# Mutating a nanobody against GrlR

The target was GrlR, a negative regulator of type III secretion in Enterobacterales.

Target sequence: MKNGLYAVNFRSNNQDYGSGIVSVNNDAVNGGDFGFYYQGKFSGNQIKLSVRQFNSNAQSVFGPLNNFHLILSISDEGNNGYLLEGHVAENASFRLQVTAKKVADLTC

Starting nanobody, numbered sequentially along the chain: QLQLVESGGGLVQAGGSMRLSCAASGTIDGYEVGWHRQAPGKQRELVAKISGLSILYDDSVKGRFTISRDNTKNTVYLQMNSLKVEDTAVYYCAALSVTDPPKEYWGQGTQVTVSS

Backbone model:
């Protein structure tokens, strides 16, 4: 995944979730939304993304999970866009897709 | 500019259910979306919002209200169950872009009246 700041959108086959923001720097992914932060590092085309609650008033879109992981495989969609597909590591029946669109260069 | 139009409000008996819809004039991808309400003589307050992998509900509606969105229809929903007289308010749909330029978009509101 190219370095940059990305808007990400999460969805499943059955419903849309929401949007977050991430930075990508040398395969390191760091980001979040209003209730959870996400951290991981790509190994090839796969990432195990740690998702952790920082706002005790927020709940996850997957229910009462306060700390979980996403196992995602990435593909290049062109035009500074990427598709990630996978599942929640702790319950593989929770499948999801993530679309990522570059919104800015990193300030380095 | 993004326009938001609420529908589905009206009169309902306590214990009943109602679903509000909010139609957006364009894509709501990349927006935090939510519902607020304003009861007579009170400040507008957050009811529910969704962004990223996070959902937040006001404590007074947890377990009774469910927010959802359908990005293919650019629509946000609020399913309201086990309604109480205290839920009587004007309900507003909101969308917040935190990217350039940051802007809040609000609907005109829809009245929900819960009778005992």
């Amino acid at each position: 995944m190219k370095n940059g700041l990305y808007a990400v959108n999460f969805r499943s086959n059955n419903q849309d979730y929401g949007s977050g923001i991430v930075s990508v720097n040398n395969d390191a992914v760091n980001g979040g939304d209003f209730g959870f932060y996400y951290q991981g590092k790509f190994s090839g085309n796969q990432i195990k993304l740690s998702v952790r609650q920082f706002n005790s008033n927020a709940q996850s879109v997957f229910g009462p999970l306060n700390n979980f992981h996403l196992i995602l495989s990435i593909s290049d969609e062109g035009n500074n866009g990427y598709l990630l597909e996978g599942h929640v590591a702790e319950n593989a029946s929770f499948r999801l897709q993530v679309t990522a669109k570059k919104v800015a260069d990193l300030t380095c | 500019q993004l326009q938001l139009v609420e529908s589905g409000g009206g009169l309902v008996q306590a214990g009943g259910s109602m679903r509000l819809s909010c139609a957006a004039s364009g894509t709501i991808d990349g927006y935090e979306v939510g519902w607020h309400r304003q009861a007579p003589g009170k400040q507008r307050e957050l009811v529910a919002k969704i962004s990223g992998l996070s959902i937040l509900y006001d404590d007074s509606v947890k377990g009774r209200f469910t927010i959802s969105r359908d990005n293919t229809k650019n629509t946000v929903y609020l399913q309201m169950n086990s309604l109480k007289v205290e839920d009587t308010a004007v309900y507003y749909c909101a969308a917040l872009s935190v990217t350039d330029p940051p802007k809040e978009y609000w609907g005109q509101g829809t009245q929900v009246t819960v009778s005992s």

All structures and binding effects described here were computed predictions, not measurements.

## The CDR2 loop

The first step combined G52Y and Y57Q. The binder's G52 made backbone hydrogen bonds with target G18 and S19, and Y57 rested against target Q59. Introducing both mutations gave a large decline in predicted binding. No reliable complex emerged, perhaps because tyrosine could not fit so close to the target strand.

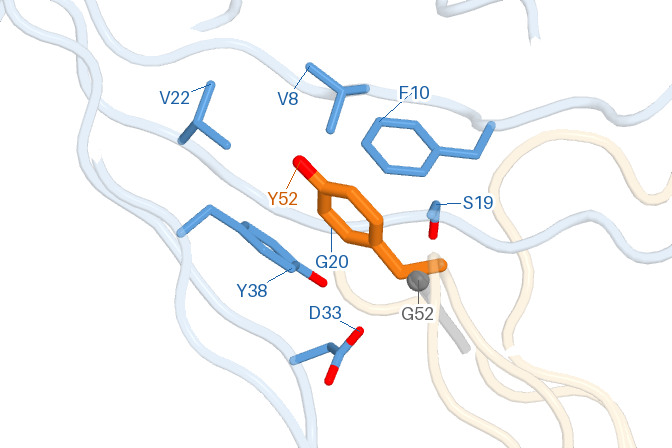
G52Y near target F10, S19 and Y38, with the old side chain gray, the new one orange and target residues blue. Throughout, dashed lines are the polar contacts of just the one model drawn; some don't hold up in repeat predictions, and the text doesn't count them.

Next came E32A and L53Q. E32 only grazed target F34, whereas L53 nestled among target F10, Y38, V51, V61, F62 and F68. This variant's predicted binding was far weaker than that of the incumbent, the best design so far. It could not be placed with confidence; burying a polar amide in that hydrophobic pocket was plausibly costly.

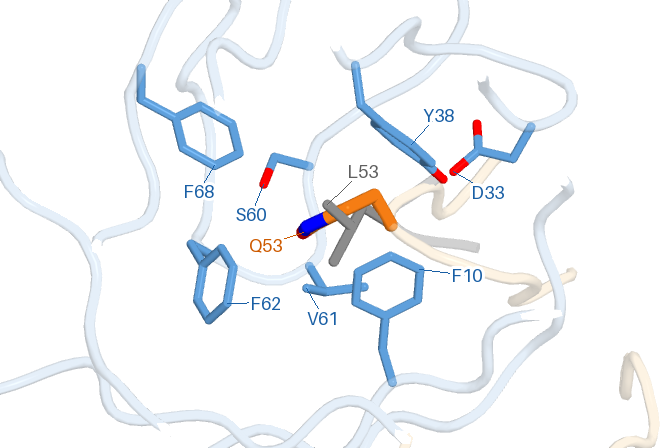
L53Q among target F10, Y38, V61 and F62.

I50V shortened a side chain lying against target Y17, while L53W enlarged the one in the pocket. With both, the binder appeared to bind far less tightly in the model. Its placement was uncertain, leaving crowding by tryptophan as only a possibility.

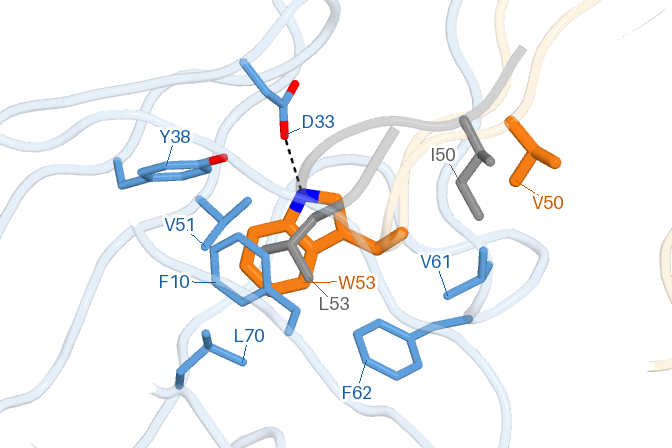
L53W and I50V, with target F10, Y38 and F62.

G52S added a small side chain beside target G18 and S19, and L53I moved the branch point of the pocket residue. The result was a steep drop in predicted binding. S52 hydrogen-bonded to target D33 and Y38, and its backbone now paired with target Y17, while I53 stayed in the pocket. The altered backbone pairing may have outweighed the new bonds.

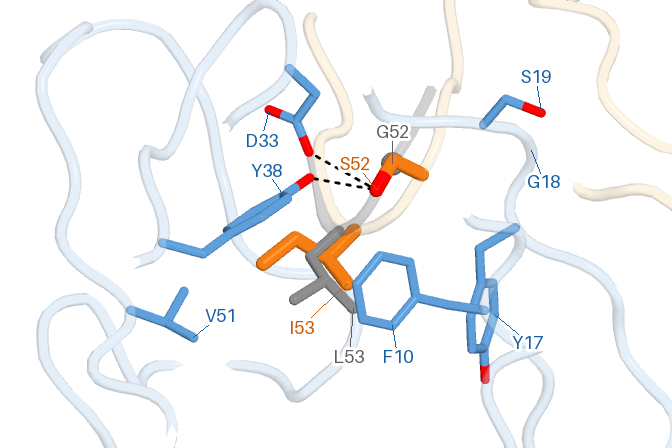
L53I and G52S near target F10, Y17, D33 and Y38.

Another step paired L53W, in the pocket, with S54I. S54 touched target F34 and hydrogen-bonded to target D33 and the backbone of G35 and F36. Computed binding was much weaker than the incumbent's. There was no dependable structure to inspect, though isoleucine lacked the hydroxyl needed for those bonds.

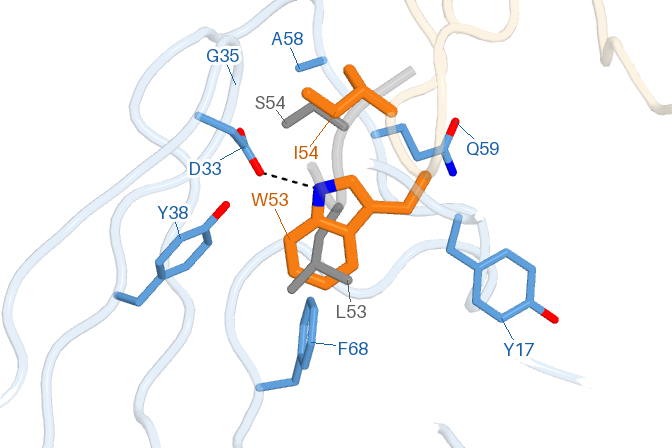
L53W and S54I near target D33, G35 and Y38.

## CDR1 and CDR2 beside target S19

G30D and S51G followed. The backbone of G30 hydrogen-bonded to target N9 and S19, while S51 bonded to the backbone of target S19 and touched target F34. With these mutations, the binder was predicted to bind more tightly, and it became the incumbent. D30 and G51 made only glancing contacts, while binder E32 settled against target F34. The contacts did not clearly explain the gain.

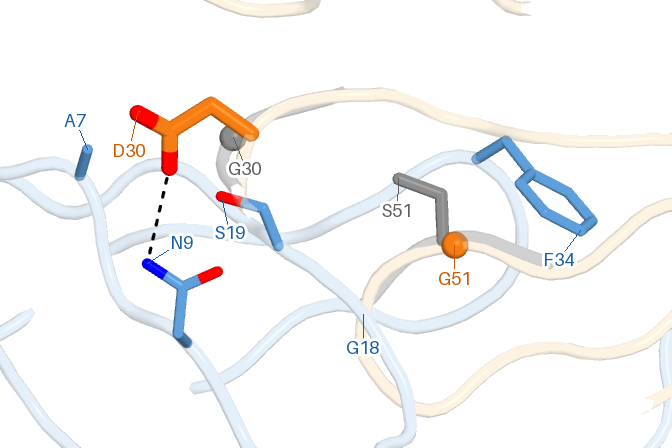
S51G and G30D near target N9, S19 and F34.

## The pocket and its rim

S54M, on its own, removed the hydroxyl that bonded to target D33, G35 and F36. It brought a large decline in predicted binding. No convincing arrangement was found, suggesting that this polar niche needed a short hydrogen-bonding side chain.

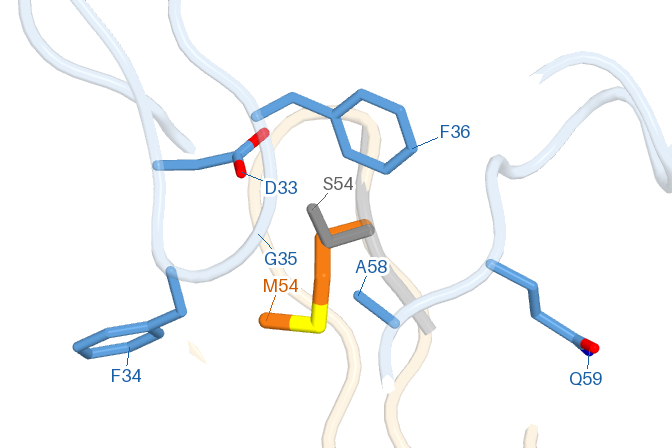
S54M beside target D33, G35 and F36.

D29N neutralized a residue that brushed target N9 and S19, and L53W again replaced the pocket leucine. This variant's modelled binding fell far below the incumbent's. W53 entered the pocket and reached target L70 and L96, but binder G52 lost its backbone bond to target G18. The bulky ring may have gained contacts at the expense of the loop's fit, although D29N was not tested separately.

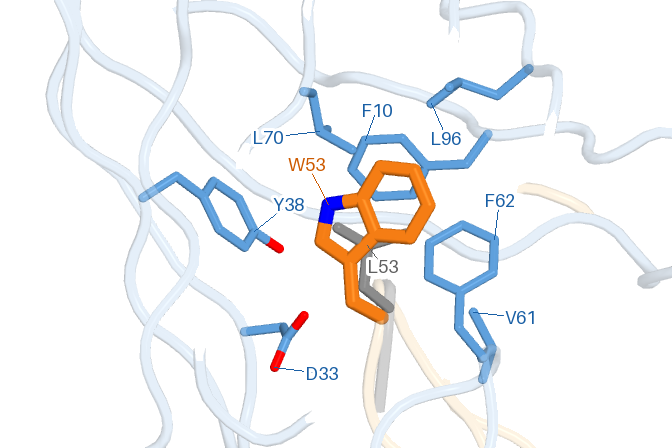
L53W among target F10, Y38, L70 and L96.

L56S replaced a leucine lying against target F34 and N57. With serine there, the binder was predicted to hold the target more tightly, and the mutation was carried forward. S56 still touched target F34 and added a hydrogen bond to the backbone of target N57. A small polar group probably suited that loop backbone better than a hydrocarbon did.

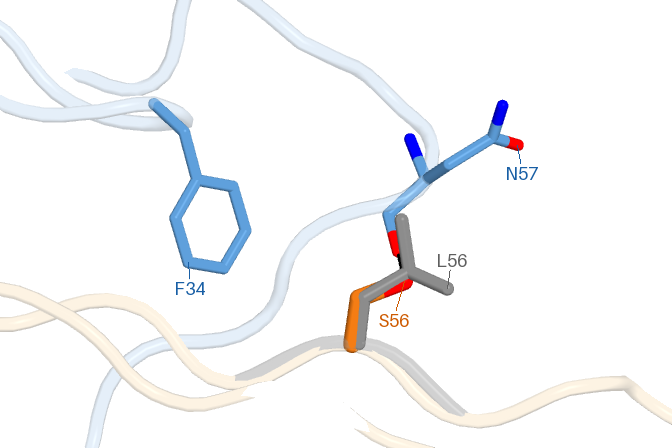
L56S with target F34 and N57.

## The target strand and the loop around F34

E32Y changed a residue now resting on target F34, and G52Y changed the glycine paired with target S19. Together they produced a sharp fall in predicted binding. The complex was poorly defined, consistent again with too little room for a ring at binder position 52.

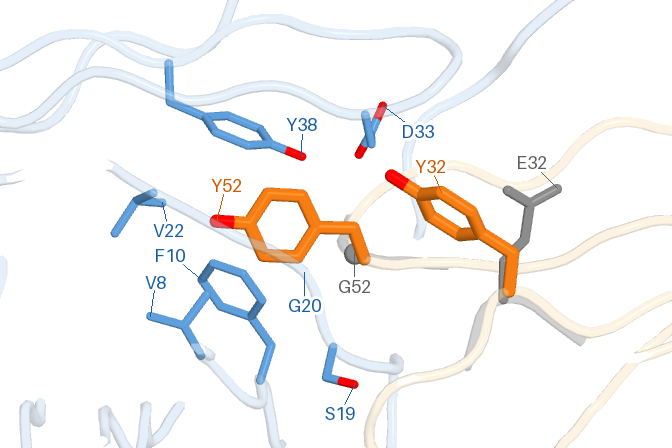
G52Y and E32Y, with target F10, S19 and D33.

K49V altered a contact with target F34, while V98W enlarged a CDR3 residue touching target S19 and I21. Expected binding was far weaker than the incumbent's. V49 kept its contact, and W98 lay against target G20 and I21. Binder D30 gained a hydrogen bond to target N9, but binder D29 lost its backbone bonds to target N9 and S19, so the pair may have displaced CDR1.

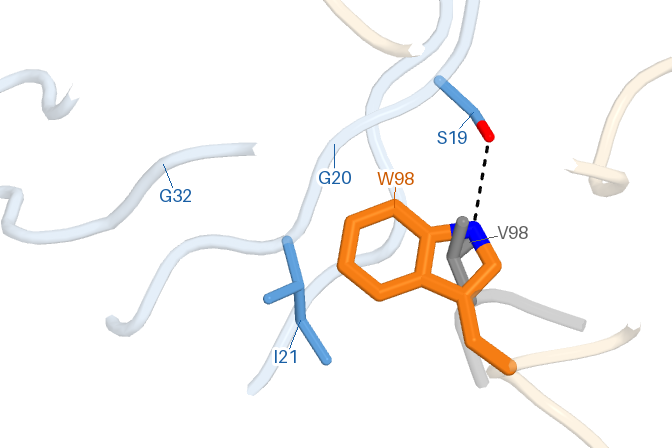
V98W beside target S19, G20 and I21.

G52P was tried alone at the glycine bonded to target S19. With proline, the binder appeared to bind much less tightly in the prediction. No trustworthy complex formed. Proline's restricted backbone and missing amide hydrogen could each have disrupted pairing with the strand.

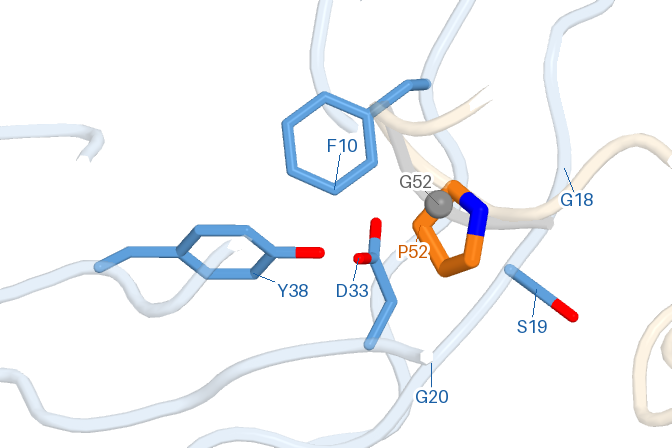
G52P near target G18, S19 and G20.

G52Q and S54L changed both that glycine and the serine bonded to target D33, G35 and F36. Introducing them caused a large loss of predicted binding. The binder had no clear placement; crowding at the strand and loss of the hydroxyl were both plausible causes.

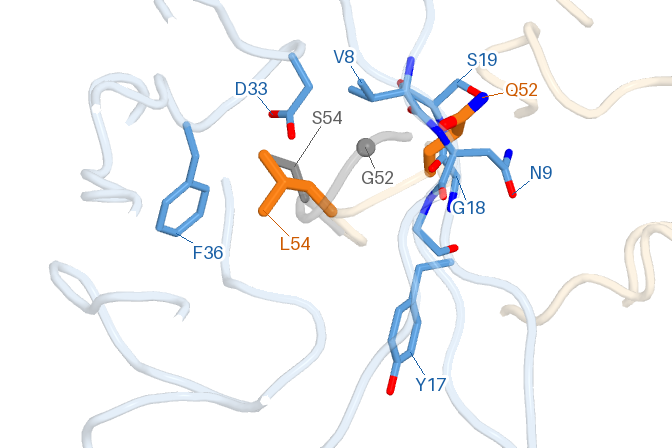
S54L and G52Q, overlaid on the earlier design's pose, near target S19, D33 and F36.

S54R put a long, charged side chain in the same serine's place, while T99L changed a residue that skimmed target A7, I21 and V103. This variant's computed binding was far below the incumbent's. Its geometry remained uncertain, but arginine may have been too large for the niche despite the opposite charge of target D33.

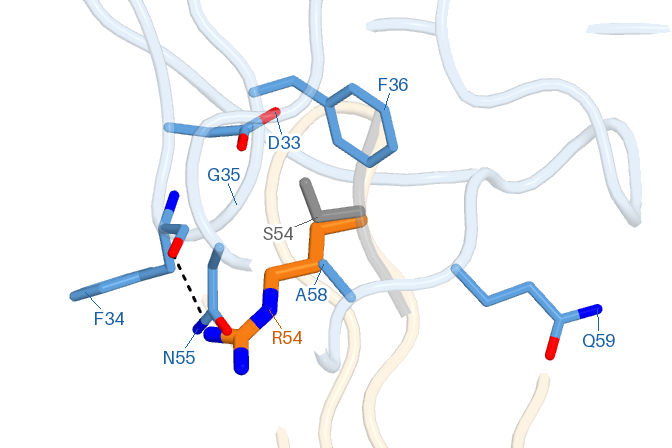
S54R near target D33, F34 and Q59.

## The hydrophobic pocket

L53V shortened the leucine, which in this incumbent touched target F10, Y38, V51 and F62. With valine, the binder was predicted to bind about as tightly, and the incumbent stayed. V53 contacted target F10, F36 and F62 and preserved the backbone bonds to target D33 and V61. The pocket seemed to tolerate a smaller aliphatic residue.

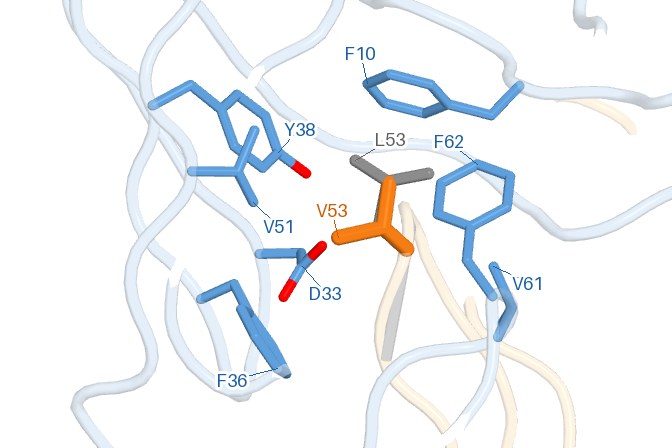
L53V among target F10, F36 and F62.

## CDR2 at the strand, and CDR3

G52H placed a ring at the glycine paired with target S19, while T99L again altered the light contact with target A7, I21 and V103. What followed was a large decline in predicted binding. No reliable structure resulted, and lack of space beside the strand was again a likely cause.

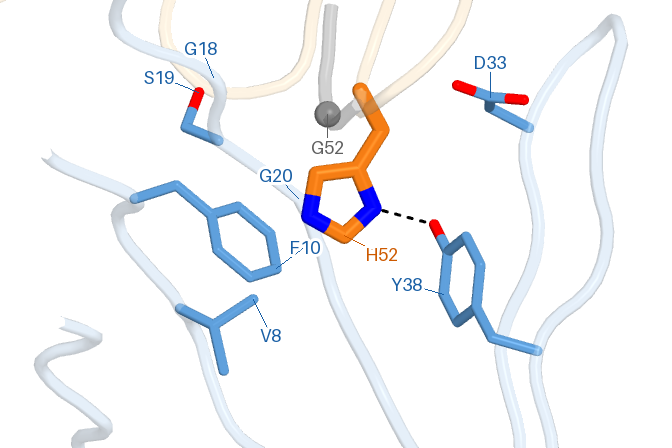
G52H near target F10, S19 and Y38.

G51S restored serine where glycine only brushed target G18, S19, D33 and F34, and P102D changed a CDR3 residue with no persistent target contact. This variant's predicted binding was stronger than the incumbent's, and both mutations were kept. S51 regained its hydrogen bond to the backbone of target S19 and its contact with target F34, while D102 found no steady partner. Binder E32 and V98 lost their packing against target F34 and I21, respectively. The restored bond may have helped, but an indirect effect of D102 was also possible.

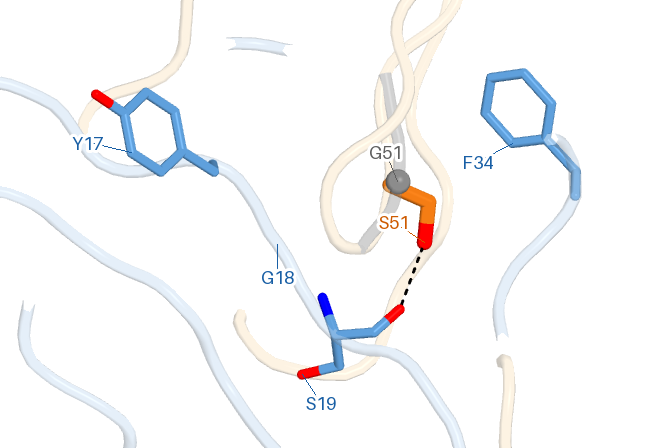
G51S beside target G18, S19 and F34.

## The whole interface

The best design carried G30D, L56S and P102D, and its predicted binding was far stronger than that of the start. In its confidently modelled interface, binder D30 hydrogen-bonded to target S19 and formed a salt bridge with target K101.

Best design: QLQLVESGGGLVQAGGSMRLSCAASGTIDDYEVGWHRQAPGKQRELVAKISGLSISYDDSVKGRFTISRDNTKNTVYLQMNSLKVEDTAVYYCAALSVTDPDKEYWGQGTQVTVSS

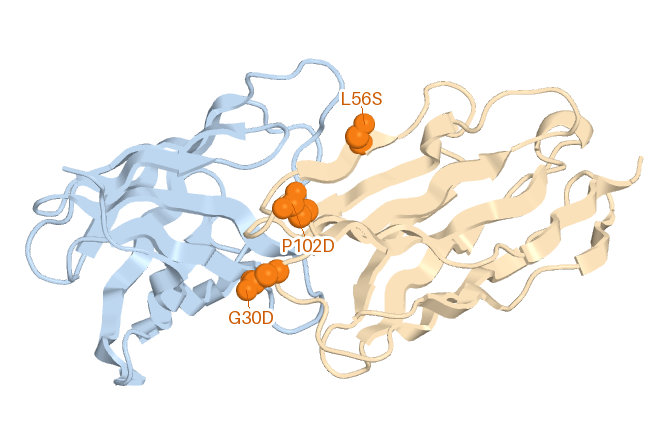
The whole complex, with the target pale blue, the binder pale orange and side chains differing from the start as orange spheres.

The predictions favored an interface carried by CDR2. It had glycine at binder position 52 to pair with target S19, leucine or valine at 53 for the hydrophobic pocket, and serine at 54 to bond with target D33 and the nearby backbone. Serines at binder positions 51 and 56 added hydrogen bonds to target backbone, with L56S the only gain traced to a single mutation. Aspartates at binder positions 30 and 102 were favored only as parts of pairs.

The predictions argued against replacing binder G52 or S54, or putting tryptophan or glutamine at 53. Every such variant fared far worse, although most carried a second mutation. The K49V and V98W pair was also disfavored. Overall, the modelled target preferred compact side chains and intact backbone hydrogen bonds to added bulk.